# Design review: a minibinder against an actinomycete acyl dehydratase

The binder covered a patch of an acyl dehydratase from Actinomycetes where helices, loops and strands meet. This surface offered aromatic and aliphatic side chains to pack against, exposed backbone for hydrogen bonding, and arginines along one side.

Target sequence: MPVDHDSVLGPWGWFEDFYPGQQMRHSRAATVGEVEGSGPAKQVMNTAQAHFNDHFLTGSPLGDERLVFGLATASLVYGLASQDTAEHAVAELGWSRLRFRAPVHHGDTIEAFTEVVSVEPGSDDRDPGTVVFRHWGRRHDGVVVFEGERSTLVRRRCS

The starting design was a three-helix minibinder of 85 residues: SKQFRKEMLSMSESFAAWLRASGSPFAKSLLMLVVAEIEALAKQSGDPEAEAAMDALLEEMDNSPDSSPEYVDEILDKMIDFFKS

Computed backbone of the complex, before any changes:
Amino acid sequence: MPVDHDSVLGPWGWFEDFYPGQQMRHSRAATVGEVEGSGPAKQVMNTAQAHFNDHFLTGSPLGDERLVFGLATASLVYGLASQDTAEHAVAELGWSRLRFRAPVHHGDTIEAFTEVVSVEPGSDDRDPGTVVFRHWGRRHDGVVVFEGERSTLVRRRCS
Amino acid sequence: SKQFRKEMLSMSESFAAWLRASGSPFAKSLLMLVVAEIEALAKQSGDPEAEAAMDALLEEMDNSPDSSPEYVDEILDKMIDFFKS
């Protein structure tokens, strides 16, 4: 049986559902395992020993444990947010204001949060609008580890 | 420290070679992530000059709408040149 395109899309998260200052605590969290922590660094040839070599880290000012590569952390935060923010996205327009605030290690659990920074409607009432989201990731001990902004083109409910 | 900067130079050159060869339409975003990570590592390692240099590159990229491969290449060169000096 073919799946109706509209029936697989969530009923919420259209452009009209977002307003500036709106805040979300996303319902899922994820623990960073070895694959998630080291794999992305290998995929982009980030060879920094802090991600791969426990002996290098012994006595280091970076701490004694391998660091999770920032791409993994950022991707996880955006992914945890995506069901609530990008369900009806037609394009990702860009990233900005990316900062890593504290280290992430293997075994850390990350949860994600979003604030809507701005909404800008399209020229026509039926056109998608632009939503700027600010996301942040928080380690299980309450420390913010990542923050960044994402500009997203989002469909209207009756488009 | 000398060890931190040597490590960052090595990593930066390896990443740059990969990014240039990749042809990725997300090259600017990937570069932003790597520069942001180096900035955080510089802060943790106690290298405020490297921290400030990477923050300046992040601000430059944040303030530019340019995402062309030529622009990305320019920023990669600035990052590598900093760690060579």
């Amino acid at each position: 049986m073919p799946v109706d395109h509209d029936s697989v899309l969530g009923p919420w998260g259209w452009f009209e559902d977002f307003y500036p200052g709106q805040q979300m605590r996303h319902s899922r969290a994820a623990t960073v395992g070895e694959v998630e922590g080291s794999g992305p660094a290998k995929q982009v040839m980030n060879t920094a020993q802090a991600h791969f070599n426990d002996h290098f880290l012994t006595g280091s000012p970076l701490g004694d444990e391998r660091l999770v590569f920032g791409l993994a952390t950022a991707s996880l935060v955006y992914g945890l947010a995506s069901q609530d923010t990008a369900e009806h996205a037609v394009a990702e327009l860009g990233w900005s204001r990316l900062r890593f605030r504290a280290p992430v290690h293997h075994g850390d659990t990350i949860e994600a949060f979003t604030e809507v920074v701005s909404v800008e409607p399209g020229s026509d009432d039926r056109d998608p609008g632009t939503v700027v989201f600010r996301h942040w990731g928080r380690r299980h001990d309450g420390v913010v580890v990542f923050e960044g902004e994402r500009s997203t083109l989002v469909r209207r409910r009756c488009s | 420290s000398k060890q931190f900067r040597k490590e960052m130079l090595s990593m930066s050159e390896s990443f740059a070679a990969w990014l240039r060869a990749s042809g990725s339409p997300f090259a600017k975003s990937l570069l932003m992530l790597v520069v942001a990570e180096i900035e955080a590592l510089a802060k943790q390692s106690g290298d405020p000059e490297a921290e400030a240099a990477m923050d300046a590159l992040l601000e430059e990229m944040d303030n530019s709408p340019d995402s062309s491969p030529e622009y990305v290449d320019e920023i990669l060169d600035k990052m590598i040149d900093f760690f060579k000096s």

All structures and binding effects described here were inferred by computation, and none was observed experimentally. Each design was made from the baseline, meaning the best design up to that point, and compared with it. Mutations always refer to the binder.

## 1. S14→W/S29→R

S14 on helix 1 only grazed target M45 and T47, while S29 on helix 2 rested against target W95. The variant was predicted to be a much weaker binder than the baseline and was dropped. It could not be placed reliably on the target. Crowding was plausible, since both small side chains became large, but neither mutation was tested alone.

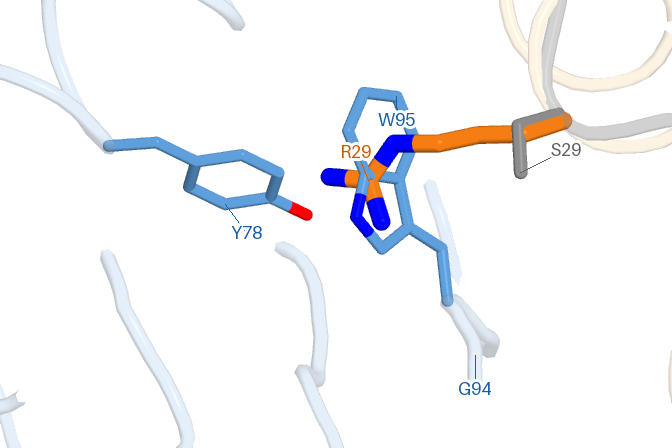
S29→R laid onto the earlier design's pose, with the old side chain in gray, the new one in orange, and target Y78, G94 and W95 in blue. The close-ups each come from a single predicted structure, whose polar contacts are dashed; the text goes by what most predictions agree on, which may be fewer bonds.

## 2. D62→L

Binder D62 on helix 3 lay against target R97, hydrogen-bonded to its backbone and formed a salt bridge with target R99. Of the two designs, the baseline was by far the better predicted binder, and it stayed. The variant had no dependable pose. Leucine cannot accept a side-chain hydrogen bond or pair with a charge, so lost polar contacts were the likely cause.

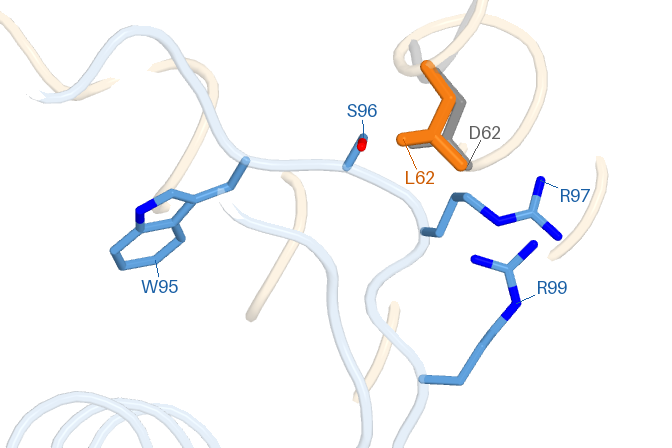
D62→L laid onto the earlier design's pose, beside target W95, S96, R97 and R99.

## 3. E7→D

E7 on helix 1 touched target Q49 and hydrogen-bonded to its backbone. Given this mutation, the binder was expected to bind about as well as before, so the baseline stood. D7 made the same contacts, which suggested that a shorter side chain could still deliver the carboxylate.

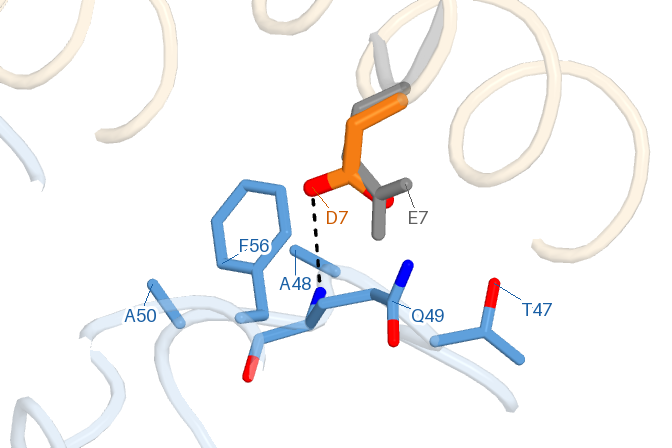
E7→D with target T47, A48, Q49, A50 and F56.

## 4. Q44→H/D62→I

Binder Q44 on helix 2 leaned on target L62 and hydrogen-bonded to its backbone, while binder D62 engaged target R97 and R99. With both mutations in place, the modelled binder fell far short of the baseline and was set aside. No reliable pose emerged. Isoleucine removed the same carboxylate as leucine had, which may have been enough, and the effect of the histidine remained unknown.

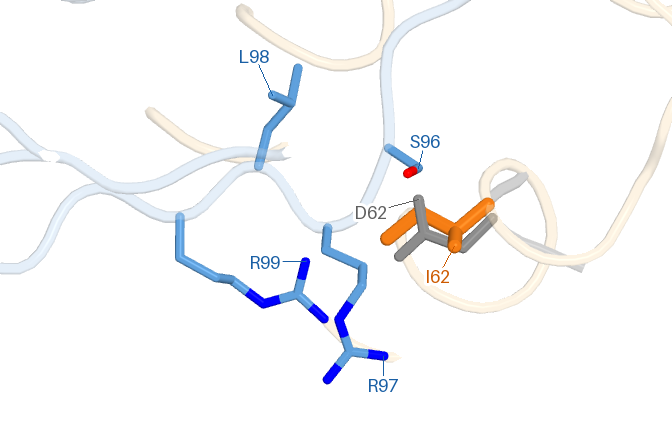
D62→I laid onto the earlier design's pose, near target S96, R97, L98 and R99.

## 5. S14→M/A36→M

Binder S14 lay at the fringe of target M45 and T47, and A36 on helix 2 sat against target F100. Predicted association was strongly disfavored relative to the baseline, which was retained. The variant's placement was uncertain. Methionine may have been too long for the space beside target F100, although position 14 could also have contributed.

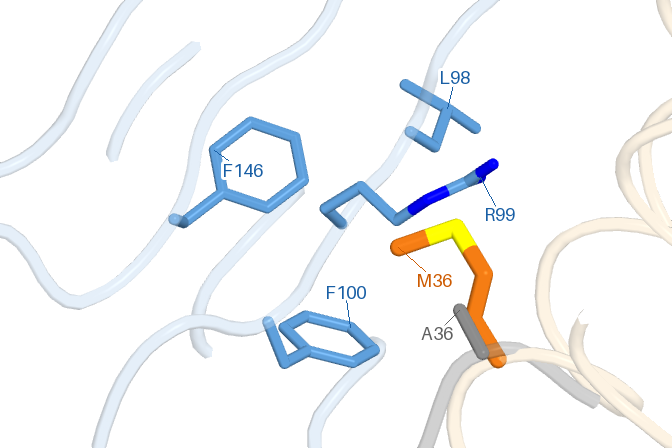
A36→M among target L98, R99, F100 and F146.

## 6. A36→P/E59→N

Binder A36 contacted target F100, and E59 on helix 3 formed a salt bridge with target R99. The pair seemed to hurt computed binding badly and was not kept. There was no trustworthy pose to inspect. Proline lacks the amide hydrogen that a helix needs and may have distorted helix 2, while asparagine gave up the charge at position 59.

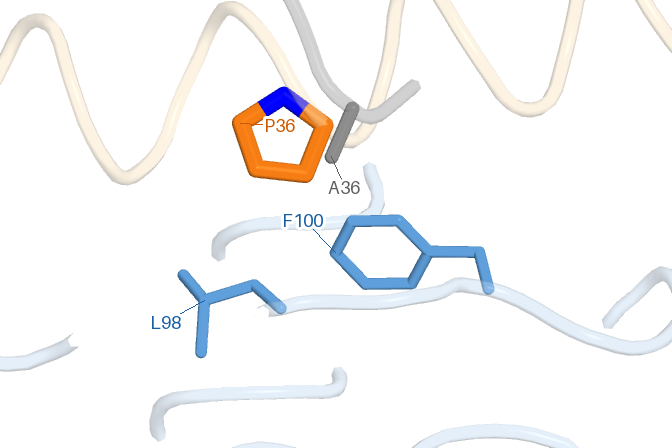
A36→P next to target L98 and F100.

## 7. S29→N/M32→K

On helix 2, S29 touched target W95 and M32 touched target L98. This variant was a stronger predicted binder than the baseline and replaced it.

N29 stayed against target W95, and both N29 and K32 hydrogen-bonded to that residue's backbone. Binder L33 gained contact with target A74, and binder D62 with target S96. Meanwhile target R99 lost its packing with binder L58 and its salt bridges with binder E59 and D62. Satisfying the exposed strand backbone probably outweighed those losses, though the gain could not be assigned to either mutation.

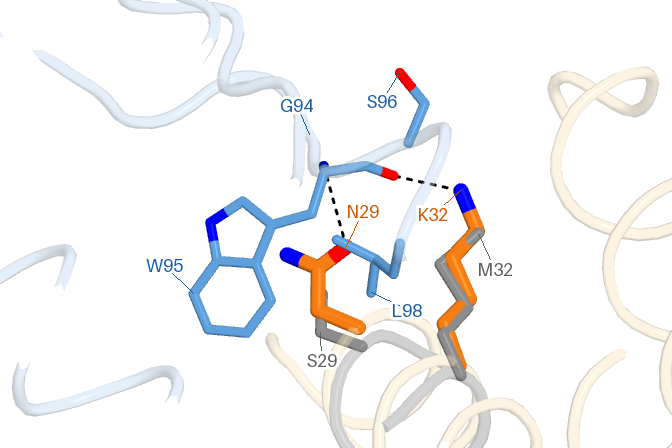
S29→N/M32→K along target G94, W95, S96 and L98.

## 8. E37→Y/Q44→M

In the new baseline, E37 on helix 2 lay against target F69 and F100 and hydrogen-bonded to the backbone of target G70. Binder Q44 touched target L62. Of the two designs, the better predicted binder was the variant, and both mutations were carried forward.

Y37 hydrogen-bonded to target H51 and nestled among target H51, F69, G70 and F100. M44 kept target L62 and reached target A102 and P103. An aromatic ring with a polar tip plausibly suited the first site and a flexible nonpolar chain the second, but their shares were not separated. Elsewhere, binder S10 gained a hydrogen bond to target T47, while binder F15, W18 and V34 lost contact with target V44, M45 and F69, respectively.

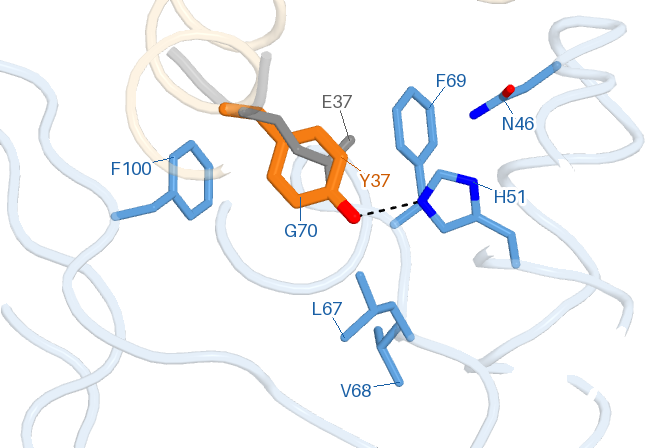
E37→Y with target N46, H51, L67, V68, F69, G70 and F100.

## 9. L33→V/D62→Q

L33 on helix 2 filled a pocket formed by target L71, A74, W95, L98, F100 and F146. Binder D62 touched target S96 and hydrogen-bonded to the backbone of target R97. Given these mutations, the binder was expected to bind far worse, and the baseline stood.

V33 no longer reached target L98 or F146, Q62 only brushed target S96 and R97, and binder E39 lost a salt bridge with target R99. An underfilled pocket and the missing backbone hydrogen bond could both have mattered.

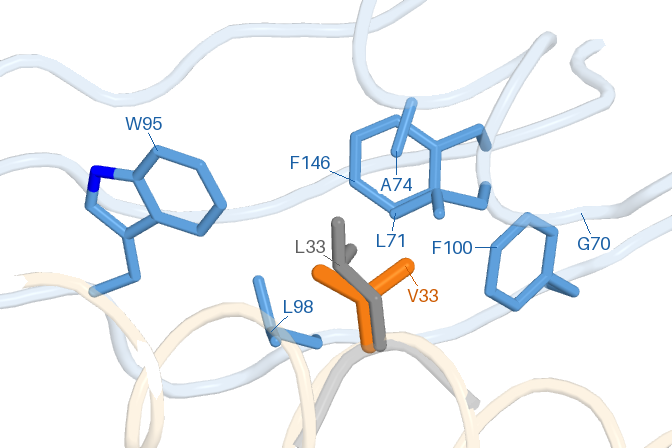
L33→V amid target G70, L71, A74, W95, L98, F100 and F146.

## 10. L41→W

L41 on helix 2 rested on target L62. With tryptophan in place, the modelled binder underperformed the baseline by a wide margin and was dropped.

W41 kept that contact and added target A48, A50 and L67, and binder W18 regained target M45. However, binder Q3 left target F56, and binder S10 lost its hydrogen bond to target T47. The bulky ring may have won its extra packing by displacing part of helix 1.

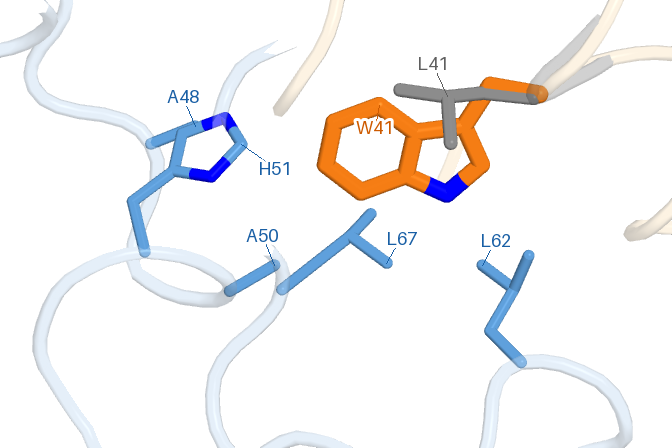
L41→W with target A48, A50, H51, L62 and L67.

## 11. S10→E

S10 on helix 1 hydrogen-bonded to target T47. For the binder carrying glutamate, predicted association was disfavored relative to the baseline, so serine stayed. E10 found no lasting partner on the target. The short hydroxyl probably matched the distance to target T47 in a way that a longer, charged side chain could not.

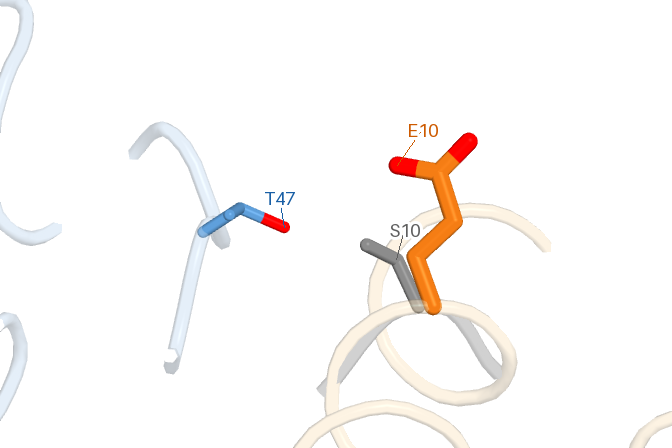
S10→E beside target T47.

## 12. L41→I/D55→S

Binder L41 touched target L62, and D55 on helix 3 formed a salt bridge with target R99. These mutations seemed to hurt predicted binding and were not adopted.

I41 still met target L62, but S55 made no consistent contact. Binder S10 also lost its hydrogen bond to target T47, and binder M11 parted from target A48. The missing salt bridge was one likely cost. Position 41 may have been another, since both designs that altered it lost contacts on helix 1.

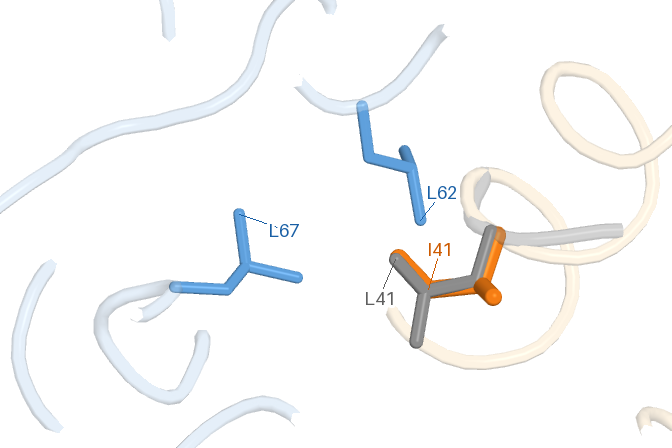
L41→I near target L62 and L67.

## 13. W18→L/Y37→I

W18 on helix 1 hydrogen-bonded to the backbone of target Q43 and lay against target V44. Binder Y37 hydrogen-bonded to target H51 within the site lined by target F69, G70 and F100. The variant was computed to be a far weaker binder than the baseline and was discarded. It gave no credible pose. Each mutation removed both an aromatic surface and a hydrogen-bonding group, so either could have been responsible.

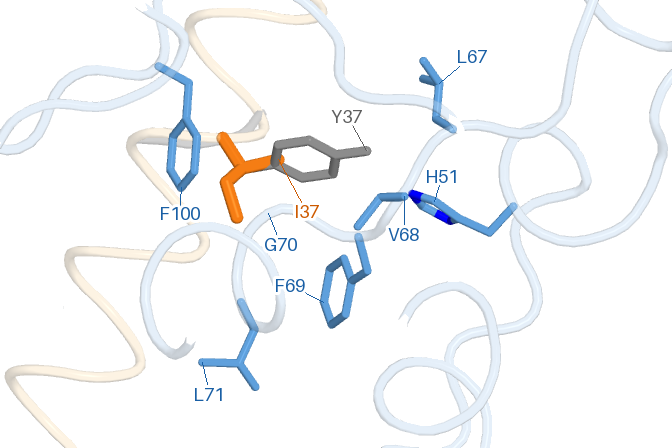
Y37→I laid onto the earlier design's pose, with target H51, L67, V68, F69, G70, L71 and F100.

## 14. K32→R/A36→S

Binder K32 hydrogen-bonded to the backbone of target W95, and binder A36 sat against target L98 and F100. Between baseline and variant, the prediction heavily favored the baseline, which remained. Without a reliable pose, contacts could not explain so large an effect from such modest changes. A hydroxyl in a nonpolar site and a poorly fitting guanidinium group were both possibilities.

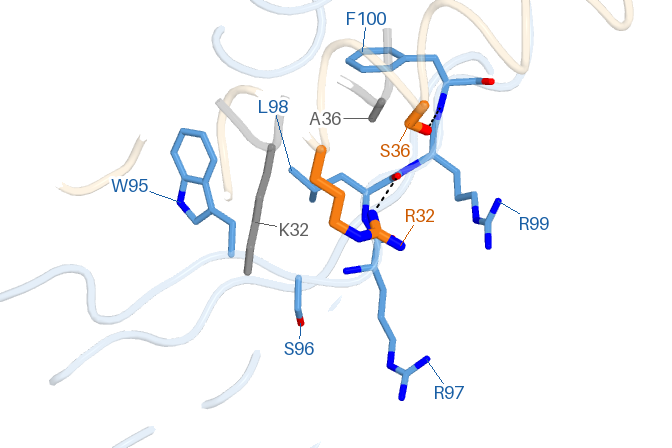
K32→R/A36→S along target W95, S96, R97, L98, R99 and F100.

## 15. A36→Q

Here binder A36, still against target L98 and F100, was changed alone. Given glutamine, the binder was expected to bind much worse, so alanine stayed. The variant could not be positioned with confidence. Read alongside the methionine, proline and serine designs, this suggested that the site needed a small, nonpolar residue that favors a helix.

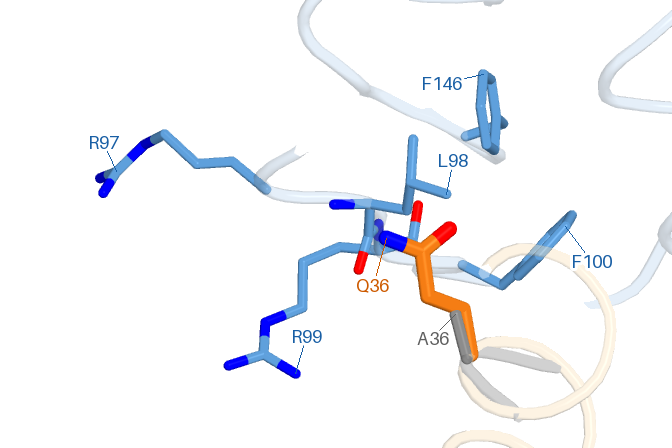
A36→Q laid onto the earlier design's pose, among target R97, L98, R99, F100 and F146.

## 16. N29→S/M44→E

Binder N29 touched target W95 and hydrogen-bonded to its backbone, while binder M44 spanned target L62, A102 and P103. With both mutations in place, the modelled binder trailed far behind the baseline and was not kept.

S29 preserved both contacts with target W95, whereas E44 retained only target L62. Binder F26 gained contact with target E92 and binder K32 a hydrogen bond to target S96, but binder S10 lost its bond to target T47. A charge beside a nonpolar patch made E44 the likelier cause, although it was not tested alone.

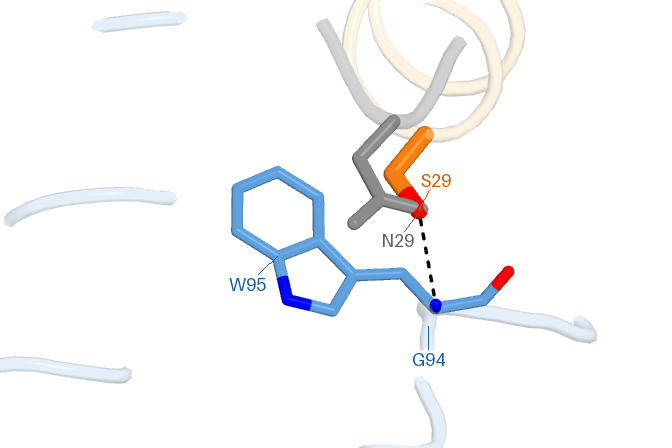
N29→S beside target G94 and W95.

## 17. A40→F

A40 on helix 2 touched target F100. For the binder carrying phenylalanine, predicted association was favored over the baseline, and the mutation was kept.

F40 stretched along target F100, R101, A102 and P103, while binder L41 lost contact with target L62. The ring probably covered loop surface that alanine had left exposed. Although positions 36 and 40 both faced target F100, only the latter appeared to have room for a large side chain.

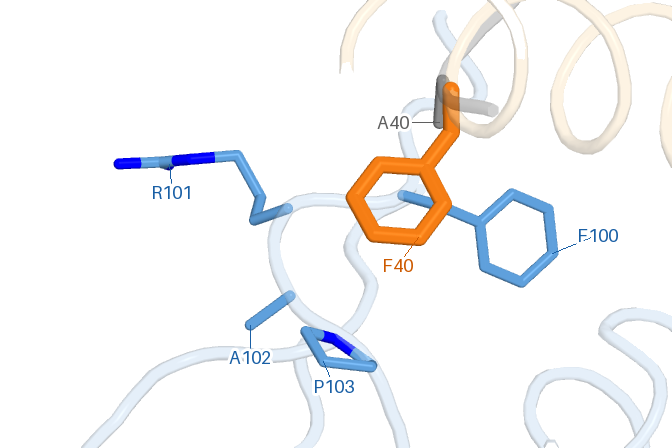
A40→F with target F100, R101, A102 and P103.

## The final design

Design 17 was the best overall, carrying S29→N/M32→K/E37→Y/A40→F/Q44→M. It was predicted to bind far better than the starting design, and its interface was modelled with confidence.

Final sequence: SKQFRKEMLSMSESFAAWLRASGSPFAKNLLKLVVAYIEFLAKMSGDPEAEAAMDALLEEMDNSPDSSPEYVDEILDKMIDFFKS

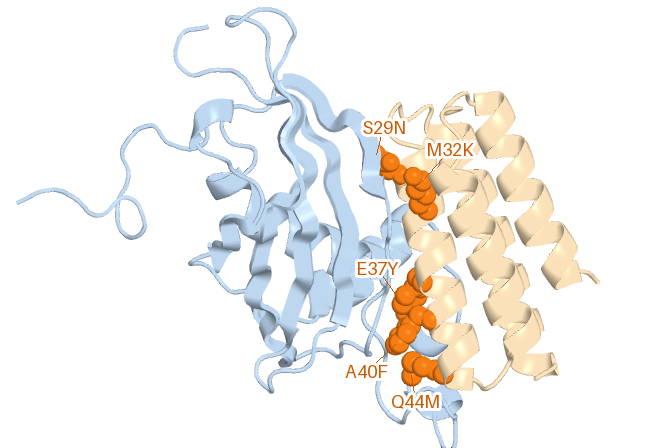
The whole final complex, with the target in pale blue, the binder in pale orange, and side chains that differ from the start as orange spheres.

## What this target wants from a binder

The predictions favored a largely nonpolar face on binder helix 2. Leucine at 33 filled the pocket reaching to target L98 and F146, and alanine at 36 fitted against target L98 and F100. Tyrosine at 37 combined aromatic packing with a hydrogen bond to target H51. Phenylalanine at 40 covered the target loop from F100 to P103, and methionine at 44 bridged target L62 and P103. Of the retained mutations, only A40→F was tested alone.

Around that face, the favored designs placed polar groups against target backbone: binder N29 and K32 at target W95, binder D62 at target R97, and binder W18 at target Q43. Either acidic residue served at binder position 7, and serine was preferred to glutamate at 10. Binder E39 and D55 paired with target R99.

The predictions argued against enlarging binder position 36, making 62 hydrophobic or placing tryptophan at 41, despite its added contacts. On the weaker evidence of paired mutations, they also discouraged bulk at 14, a shorter side chain at 33, a negative charge at 44, loss of the acid at 55, and aliphatic replacements for the rings at 18 and 37.